Q: The target is the archaeal protein tyrosine phosphatase ARSC2 (arsC): MVWFINPEHHRGGMRLLFVCVGNTCRSQMAEALAKHKGHEAQSAGTSPGSAVAPEAIEAIGEKGIGMGGQYPKSVDDIDTRGFDRIISMGCGVECPRLPMDDDWGIEDPHGGDVAFYRRTRDKIEGLLDLLE

The starting nanobody, numbered sequentially along its chain, is: QVQLQESGGGLVQPGGSLRLSCAASGSTSSILFMGWYRQVPGKERELVATISDRGNTYFADSARGRFTISRGNAKNTVYLQMNNLKPEDTAVYYCWSLSSENPYAATWGQGTQVTVSS

Modelled complex:
């Protein structure tokens, strides 16, 4: 018997931009989780780091979600006009030139262990579930 | 490039046990994660358990303490040991893998039915 997958997870998706400072942790996890939920998503940083954090890759990979093709990039390289929502992870005053729709105020897990990243992942996932 | 085949599903009484197997074939040397999702009709798939290529494991709250996940000797087979099964564990169980060769999306098996009923 073939199971019916709820198609609403794959329809009605939004175009989302997630912004933090380094674009190595929070906004990268948000991008991956949003894509998994059927959104179009990108992420960027105000001061991008060199690579996606290994702990972020581990925490997201545990959910069966890949982060291939994701990399830190500057908000200055993003055309913000194409997004339905632009969401700050908590970059505050460092994001004043962007038309932010939301600020999720998520604690920066940078330098923390994978357990910290797991909590961050779960919080982002919960906030994504509220977008509709 | 990776193909997954689940086995070991079936009908079991509440409190019983089942062991699911997932055999990976194809380009298996690049697998980073393998694990299990399950799906009840009309609901979204939910994570059950994950094992990394380094042996790290992760469990959803519903599975923690009752289920274990392990790899076979060749690291191409993953086992989900499910103990103390409850009616709410009834679902189709899907094996998945994530590889560095295709890091954008997991590869999924066809699923195996687990039914917990007296």
């Amino acid at each position: 018997m073939v199971w019916f997958i709820n198609p609403e997870h794959h329809r009605g998706g939004m175009r989302l931009l997630f912004v933090c400072v380094g674009n190595t942790c929070r906004s990268q996890m948000a991008e991956a989780l949003a894509k998994h939920k059927g959104h179009e998503a990108q992420s960027a940083g105000t001061s991008p780091g060199s690579a996606v954090a290994p702990e972020a890759i581990e925490a997201i990979g545990e959910k069966g979600i890949g982060m291939g093709g994701q990399y830190p990039k500057s908000v200055d390289d993003i055309d913000t006009r194409g997004f339905d929502r632009i969401i700050s992870m908590g970059c505050g005053v460092e994001c004043p030139r962007l038309p932010m729709d939301d600020d999720w105020g998520i604690e920066d897990p940078h330098g923390g262990d994978v357990a910290f990243y797991r909590r961050t992942r779960d919080k982002i996932e919960g906030l994504l579930d509220l977008l509709e | 490039q990776v193909q997954l085949q689940e086995s070991g599903g079936g009908l079991v009484q509440p409190g019983g046990s089942l062991r699911l197997s997932c055999a990976a074939s194809g380009s298996t040397s690049s697998i980073l994660f393998m694990g299990w999702y399950r799906q009840v009709p009309g609901k979204e798939r939910e994570l059950v358990a994950t094992i990394s290529d380094r042996g790290n494991t992760y469990f959803a709250d519903s599975a923690r303490g009752r289920f274990t996940i392990s790899r076979g000797n060749a690291k191409n087979t993953v086992y989900l040991q499910m103990n103390n099964l409850k009616p709410e564990d009834t679902a189709v169980y899907y094996c998945w893998s994530l590889s560095s060769e295709n890091p954008y999306a997991a590869t999924w098996g066809q699923g195996t039915q687990v039914t917990v009923s007296s």

A: Every structure and binding effect discussed here is computed, and none has been measured.

Q: The first replacement is F33L, in CDR1. The binder's Phe33 rests against Glu58 and Gly61 in a target helix. What happens?

A: The design comes out far behind in the prediction, with no reliable placement on the target. Glycine leaves the helix surface open, and a flat ring probably covers it better than a branched leucine.

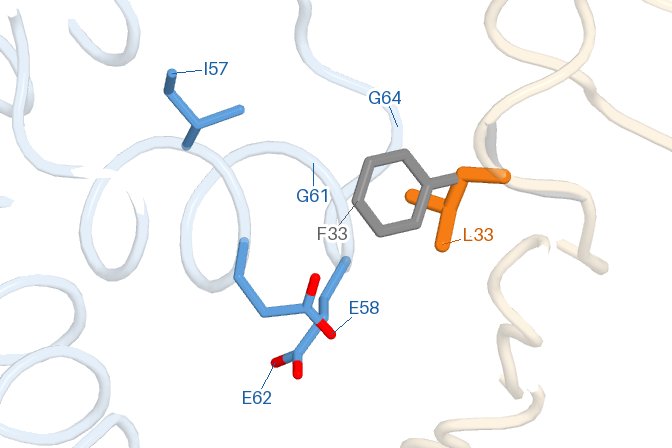
F33L overlaid on the parent's pose near target Glu58, Gly61 and Glu62, with the old side chain gray, the new one orange and target residues blue. These views use one predicted model apiece and draw its polar contacts as dashes; the text follows the consensus of the predictions, so the two can differ.

Q: What about L98S in CDR3, where the binder's Leu98 lies against Gly66 in a target loop?

A: It is predicted to impair binding severely, and the model cannot settle on a complex. A small, polar serine may leave this stretch of backbone without nonpolar cover.

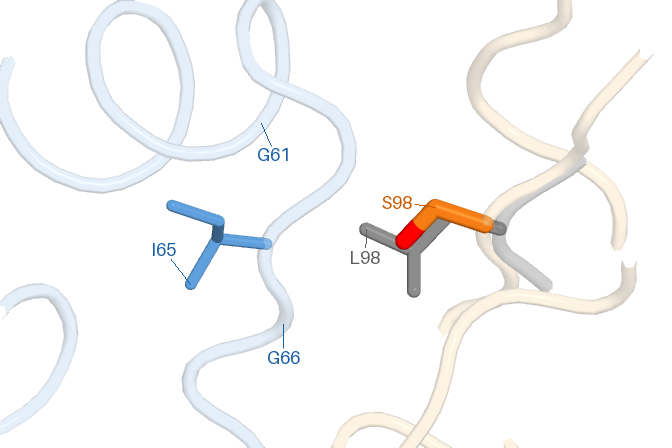
L98S overlaid on the parent's pose, with target Gly61, Ile65 and Gly66.

Q: T50A+N56T changes CDR2. The binder's Thr50 touches target Glu62 and hydrogen-bonds to its backbone, while Asn56 only grazes target Glu58. How does it fare?

A: This is expected to be a much weaker binder, and its position is uncertain. Alanine offers less bulk and no hydroxyl, which could matter, but the effects of the two replacements cannot be separated.

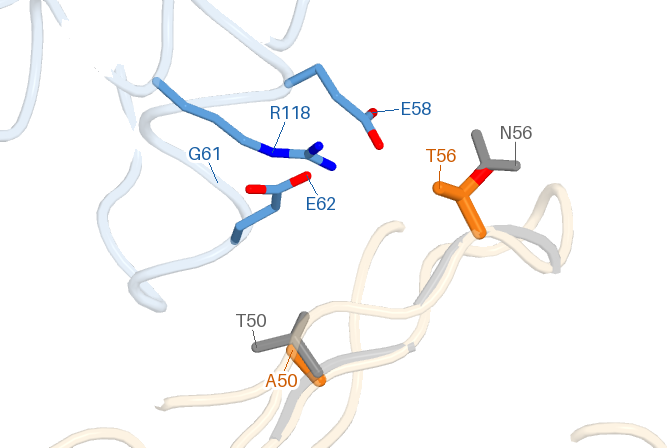
T50A+N56T overlaid on the parent's pose, with target Glu58, Gly61, Glu62 and Arg118.

Q: Next is Y58K+L98I+Y104D. The binder's Tyr58, in CDR2, contacts target Glu62 and Arg118 and hydrogen-bonds to Arg121. In CDR3, Leu98 meets target Gly66 and Tyr104 meets Gly68. What is the result?

A: The combination is predicted to destabilize the complex greatly, leaving no dependable pose. It removes aromatic surface and may bring a lysine near target arginines, though no single replacement can be blamed.

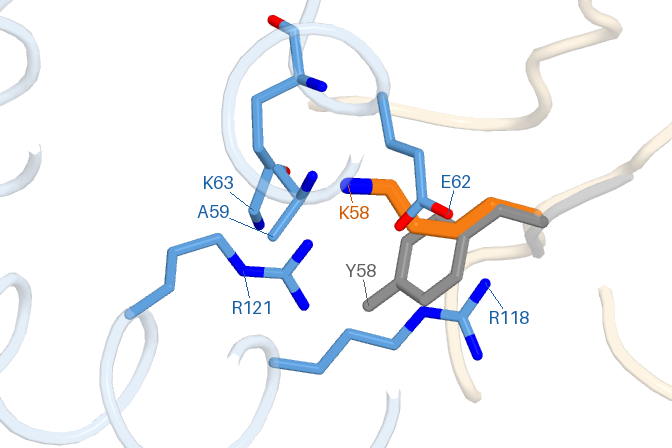
Y58K overlaid on the parent's pose, with target Glu62, Lys63, Arg118 and Arg121.

Q: F33R puts a positive charge where the binder's ring meets target Glu58 and Gly61. What does that do?

A: It falls far behind in the prediction, without a convincing docked position. Arginine could in principle pair with glutamate, but a flexible, charged chain seems a poor substitute for the ring over Gly61.

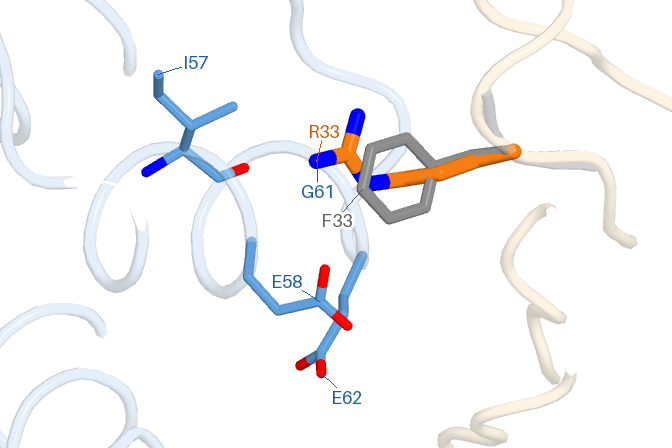
F33R overlaid on the parent's pose, with target Ile57, Glu58, Gly61 and Glu62.

Q: And R54S? The binder's Arg54, in CDR2, has no lasting contact with the target.

A: It is predicted to improve binding, and this design becomes the parent. Ser54 makes no steady contact either, and the binder's framework Leu47 loses touch with target Lys63. The contacts do not explain the gain.

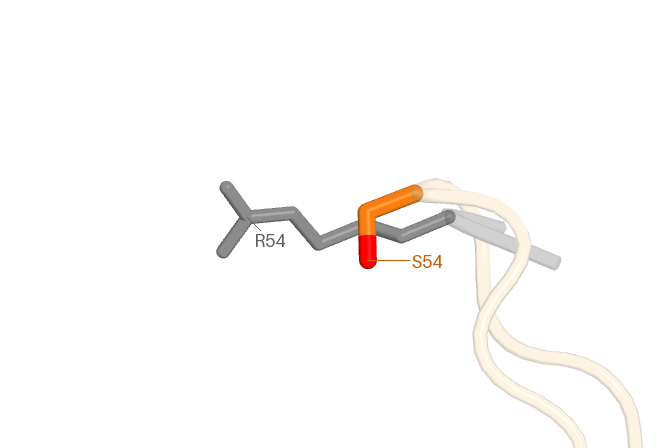
R54S, with no target residue close enough to be drawn.

Q: P103D+A106E alters CDR3. The binder's Pro103 sits against target Gly68, with a hydrogen bond between their backbones, and Ala106 just brushes target Gly64. How does it compare?

A: It comes out far ahead in the prediction and is the new parent. Asp103 stays against Gly68 and hydrogen-bonds to the backbone of target Gly69, while Glu106 reaches target Gly66. In the binder's framework, Tyr37 moves its hydrogen bond from the backbone of target Lys63 to that of Gly64, and Leu47 regains Lys63. The binder's Tyr58 leaves target Arg118. Glycine-rich loops expose their backbone to polar partners, which may explain the gain, but the credit belongs to the pair.

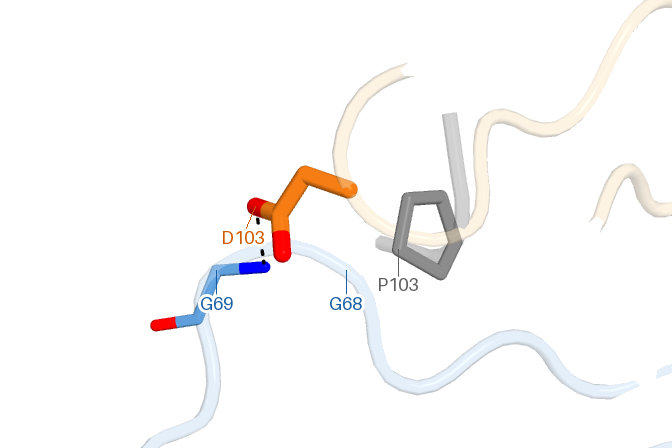
P103D near target Gly68 and Gly69, with the old binder overlaid on the new pose.

Q: In this parent, the binder's Tyr58 touches and hydrogen-bonds to target Lys63. What does Y58E do?

A: Predicted binding is about unchanged, so the parent stays. The new glutamate lies against target Glu62, putting like charges close together. The tyrosine's contacts appear dispensable here, and any repulsion seems to be tolerated.

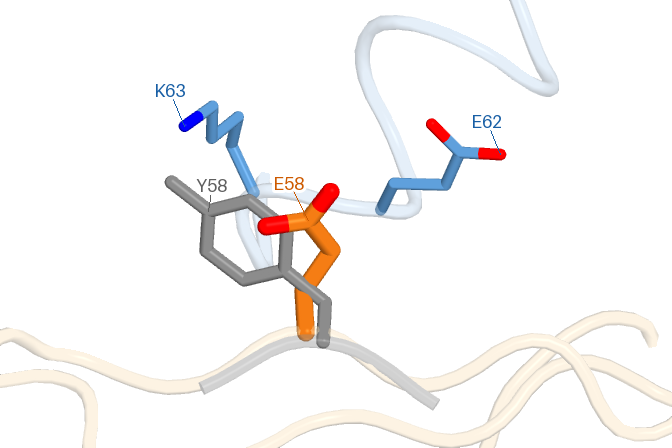
Y58E, with target Glu62 and Lys63.

Q: T50V swaps a hydroxyl for a methyl where the binder's Thr50 touches target Glu62 and bonds to its backbone. What follows?

A: The replacement is predicted to destabilize the complex considerably. Val50 only skims the target from Gly61 to Gly64, and the binder's Tyr37 no longer rests against Gly64. In this parent, losing the hydrogen bond probably loosens the fit around it.

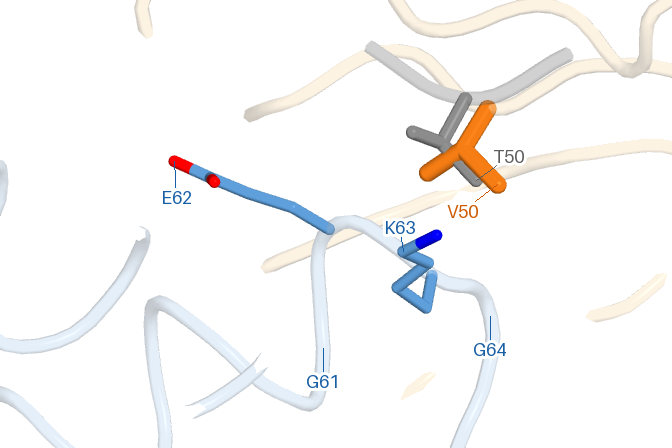
T50V, with target Gly61, Glu62, Lys63 and Gly64.

Q: How about F33I+E106P? The binder's Phe33 now spans target Glu58, Gly61 and Glu62, and its Glu106 touches Gly66.

A: The design is expected to be a weaker binder. Ile33 keeps Gly61 and Glu62 but misses target Glu58, and Pro106 has no steady contact. Elsewhere in the binder, Leu32 picks up that glutamate, Tyr104 gains a backbone hydrogen bond with target Met67, and Asp103 slips off Gly68. The shorter reach of either new side chain could be responsible.

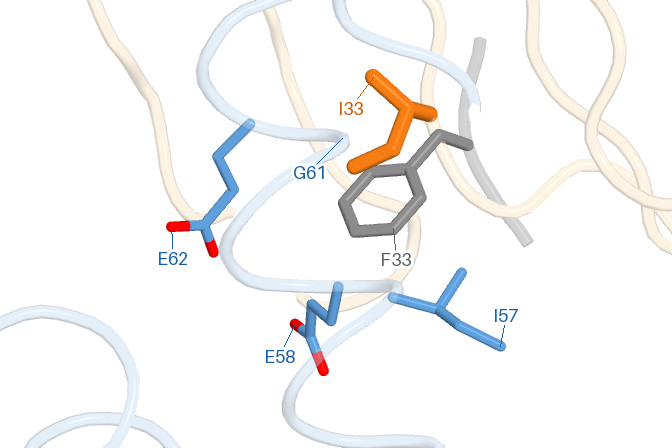
F33I, with target Ile57, Glu58, Gly61 and Glu62.

Q: F33Y adds a hydroxyl to the binder's ring over target Glu58, Gly61 and Glu62. What is the prediction?

A: It is predicted to impair binding sharply, and no trustworthy pose emerges. Being aromatic is apparently not enough: the hydroxyl may lack room, or be buried without a partner.

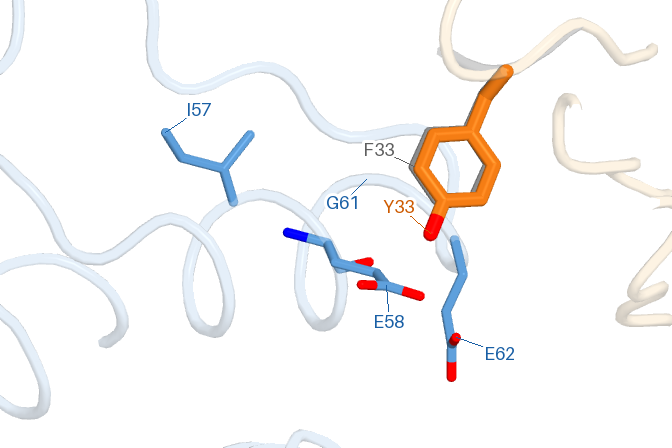
F33Y overlaid on the parent's pose, with target Ile57, Glu58, Gly61 and Glu62.

Q: F33L returns on the current parent, where Phe33 covers those same target residues. How does it do here?

A: Again it comes out far behind in the prediction, with no well-defined complex. The changes in CDR2 and CDR3 do not seem to relieve the need for phenylalanine's shape.

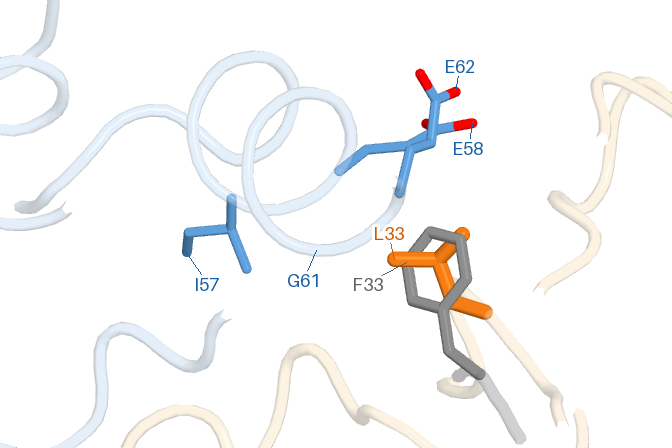
F33L, with target Ile57, Glu58, Gly61 and Glu62.

Q: L98F enlarges the binder's side chain next to target Gly66. What is the effect?

A: This is expected to be a far weaker binder. Phe98 contacts target Ile57 and Gly61 instead of Gly66. The binder's Tyr104 gains contact with target Met67 and backbone hydrogen bonds to Met67 and Gly68, while Asp103 loses Gly68. The ring may be too bulky for leucine's place, and the new contacts evidently do not compensate.

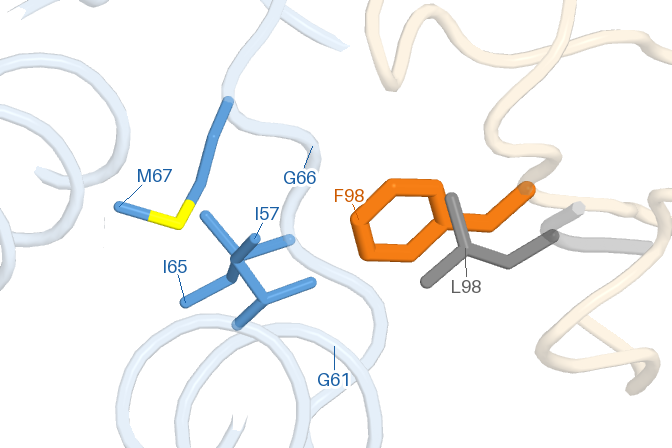
L98F, with target Ile57, Gly61, Ile65, Gly66 and Met67.

Q: Consider T50V+Y58E+L98V. The binder's Thr50 bonds to the backbone of target Glu62, Tyr58 bonds to Lys63, and Leu98 touches Gly66. Where does it land?

A: It is predicted to stabilize the complex and takes over as the parent. Val50 and the binder's Glu58 both lie against target Glu62, despite the like charges, and Val98 hardly reaches Gly66. The binder's Leu47 gains target Gly64, Trp96 gains Ile65, and Tyr104 forms a backbone hydrogen bond with Met67, although Asp103 loses its contact with Gly68.

Alone, T50V is strongly unfavorable in the prediction and Y58E is neutral, so the threonine's hydrogen bond matters only in some settings. A smaller residue at 98 may let neighbors settle closer, but L98V is never tried by itself.

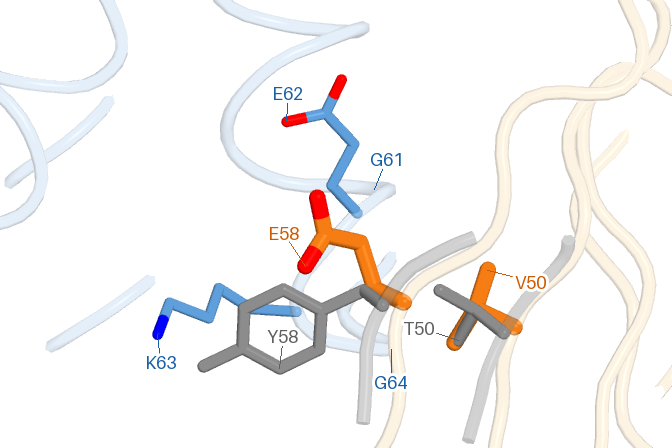
T50V+Y58E, with target Gly61, Glu62, Lys63 and Gly64.

Q: In L32R+F33I+Y104S, the binder's Leu32 starts out grazing target Ile57, and Phe33 covers target Glu58, Gly61 and Glu62. Tyr104 lies against target Ile57 and Met67, with backbone hydrogen bonds to Met67 and Gly68. What happens?

A: The design drops far behind in the prediction, and its pose shifts. Arg32 touches target Pro54 and Ile57 and forms a salt bridge with target Glu58, to which the binder's Ser52 and Ser54 also hydrogen-bond. Ile33 loses that glutamate. Ser104 keeps the tyrosine's neighbors but loses the bond to Met67. The framework gives up contacts too: Tyr37 with target His36 and Gly64, and Leu47 with Lys63. The new polar bonds probably cannot repay the lost rings and framework packing, though each replacement's share is unknown.

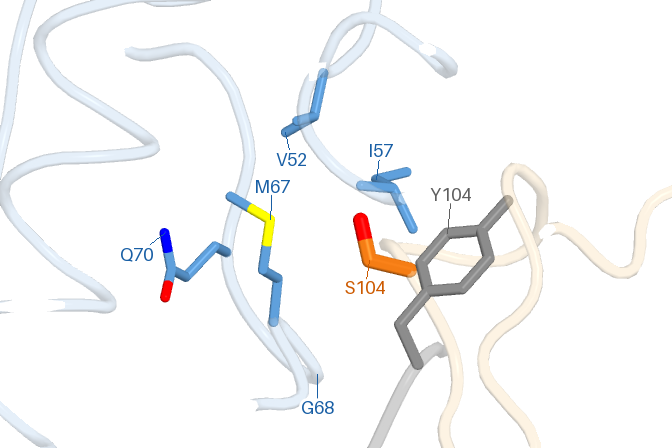
Y104S, with target Ile57, Met67 and Gly68.

Q: Which design is best overall?

A: The one carrying T50V+R54S+Y58E+L98V+P103D+A106E. It has a confidently modelled interface and is expected to be a much stronger binder than the starting nanobody.

Its sequence is: QVQLQESGGGLVQPGGSLRLSCAASGSTSSILFMGWYRQVPGKERELVAVISDSGNTEFADSARGRFTISRGNAKNTVYLQMNNLKPEDTAVYYCWSVSSENDYAETWGQGTQVTVSS

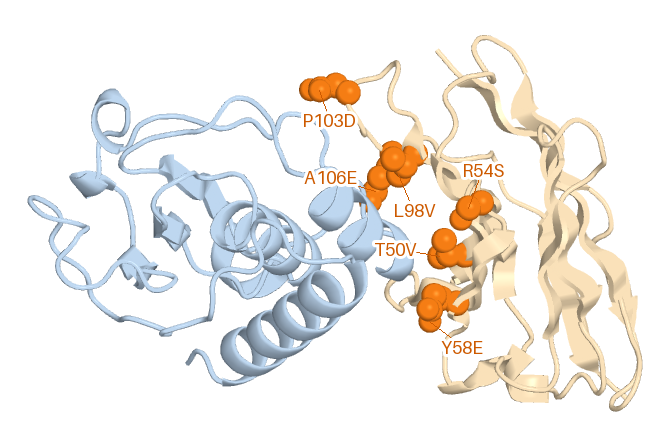
The whole final complex, with the target pale blue, the binder pale orange and side chains that differ from the start as orange spheres.

Q: What does this target want from a binder?

A: The predictions favor covering its helix around Glu58, Gly61 and Glu62 while engaging the loop backbone from Gly64 to Gly69. For the helix, they favor phenylalanine at binder position 33. For the loop, they favor Asp103 and Glu106 as a pair, bonding in the best design to the backbone of target Gly69 and Gly66. Tyr104 adds a ring against target Ile57 and Met67, along with backbone bonds. The binder's Tyr37, Leu47 and Trp96 supply bulky, largely nonpolar cover around target Gly64, though they are never varied.

Binder position 98 appears to suit a modest aliphatic side chain, either leucine or, alongside Val50 and Glu58, valine. Outside that combination, threonine is favored at 50. Serine is preferred to arginine at 54, for unclear reasons.

The predictions argue against leucine, arginine or tyrosine at 33, and probably isoleucine too, and against serine or phenylalanine at 98. They also caution against trading close packing for additional polar bonds.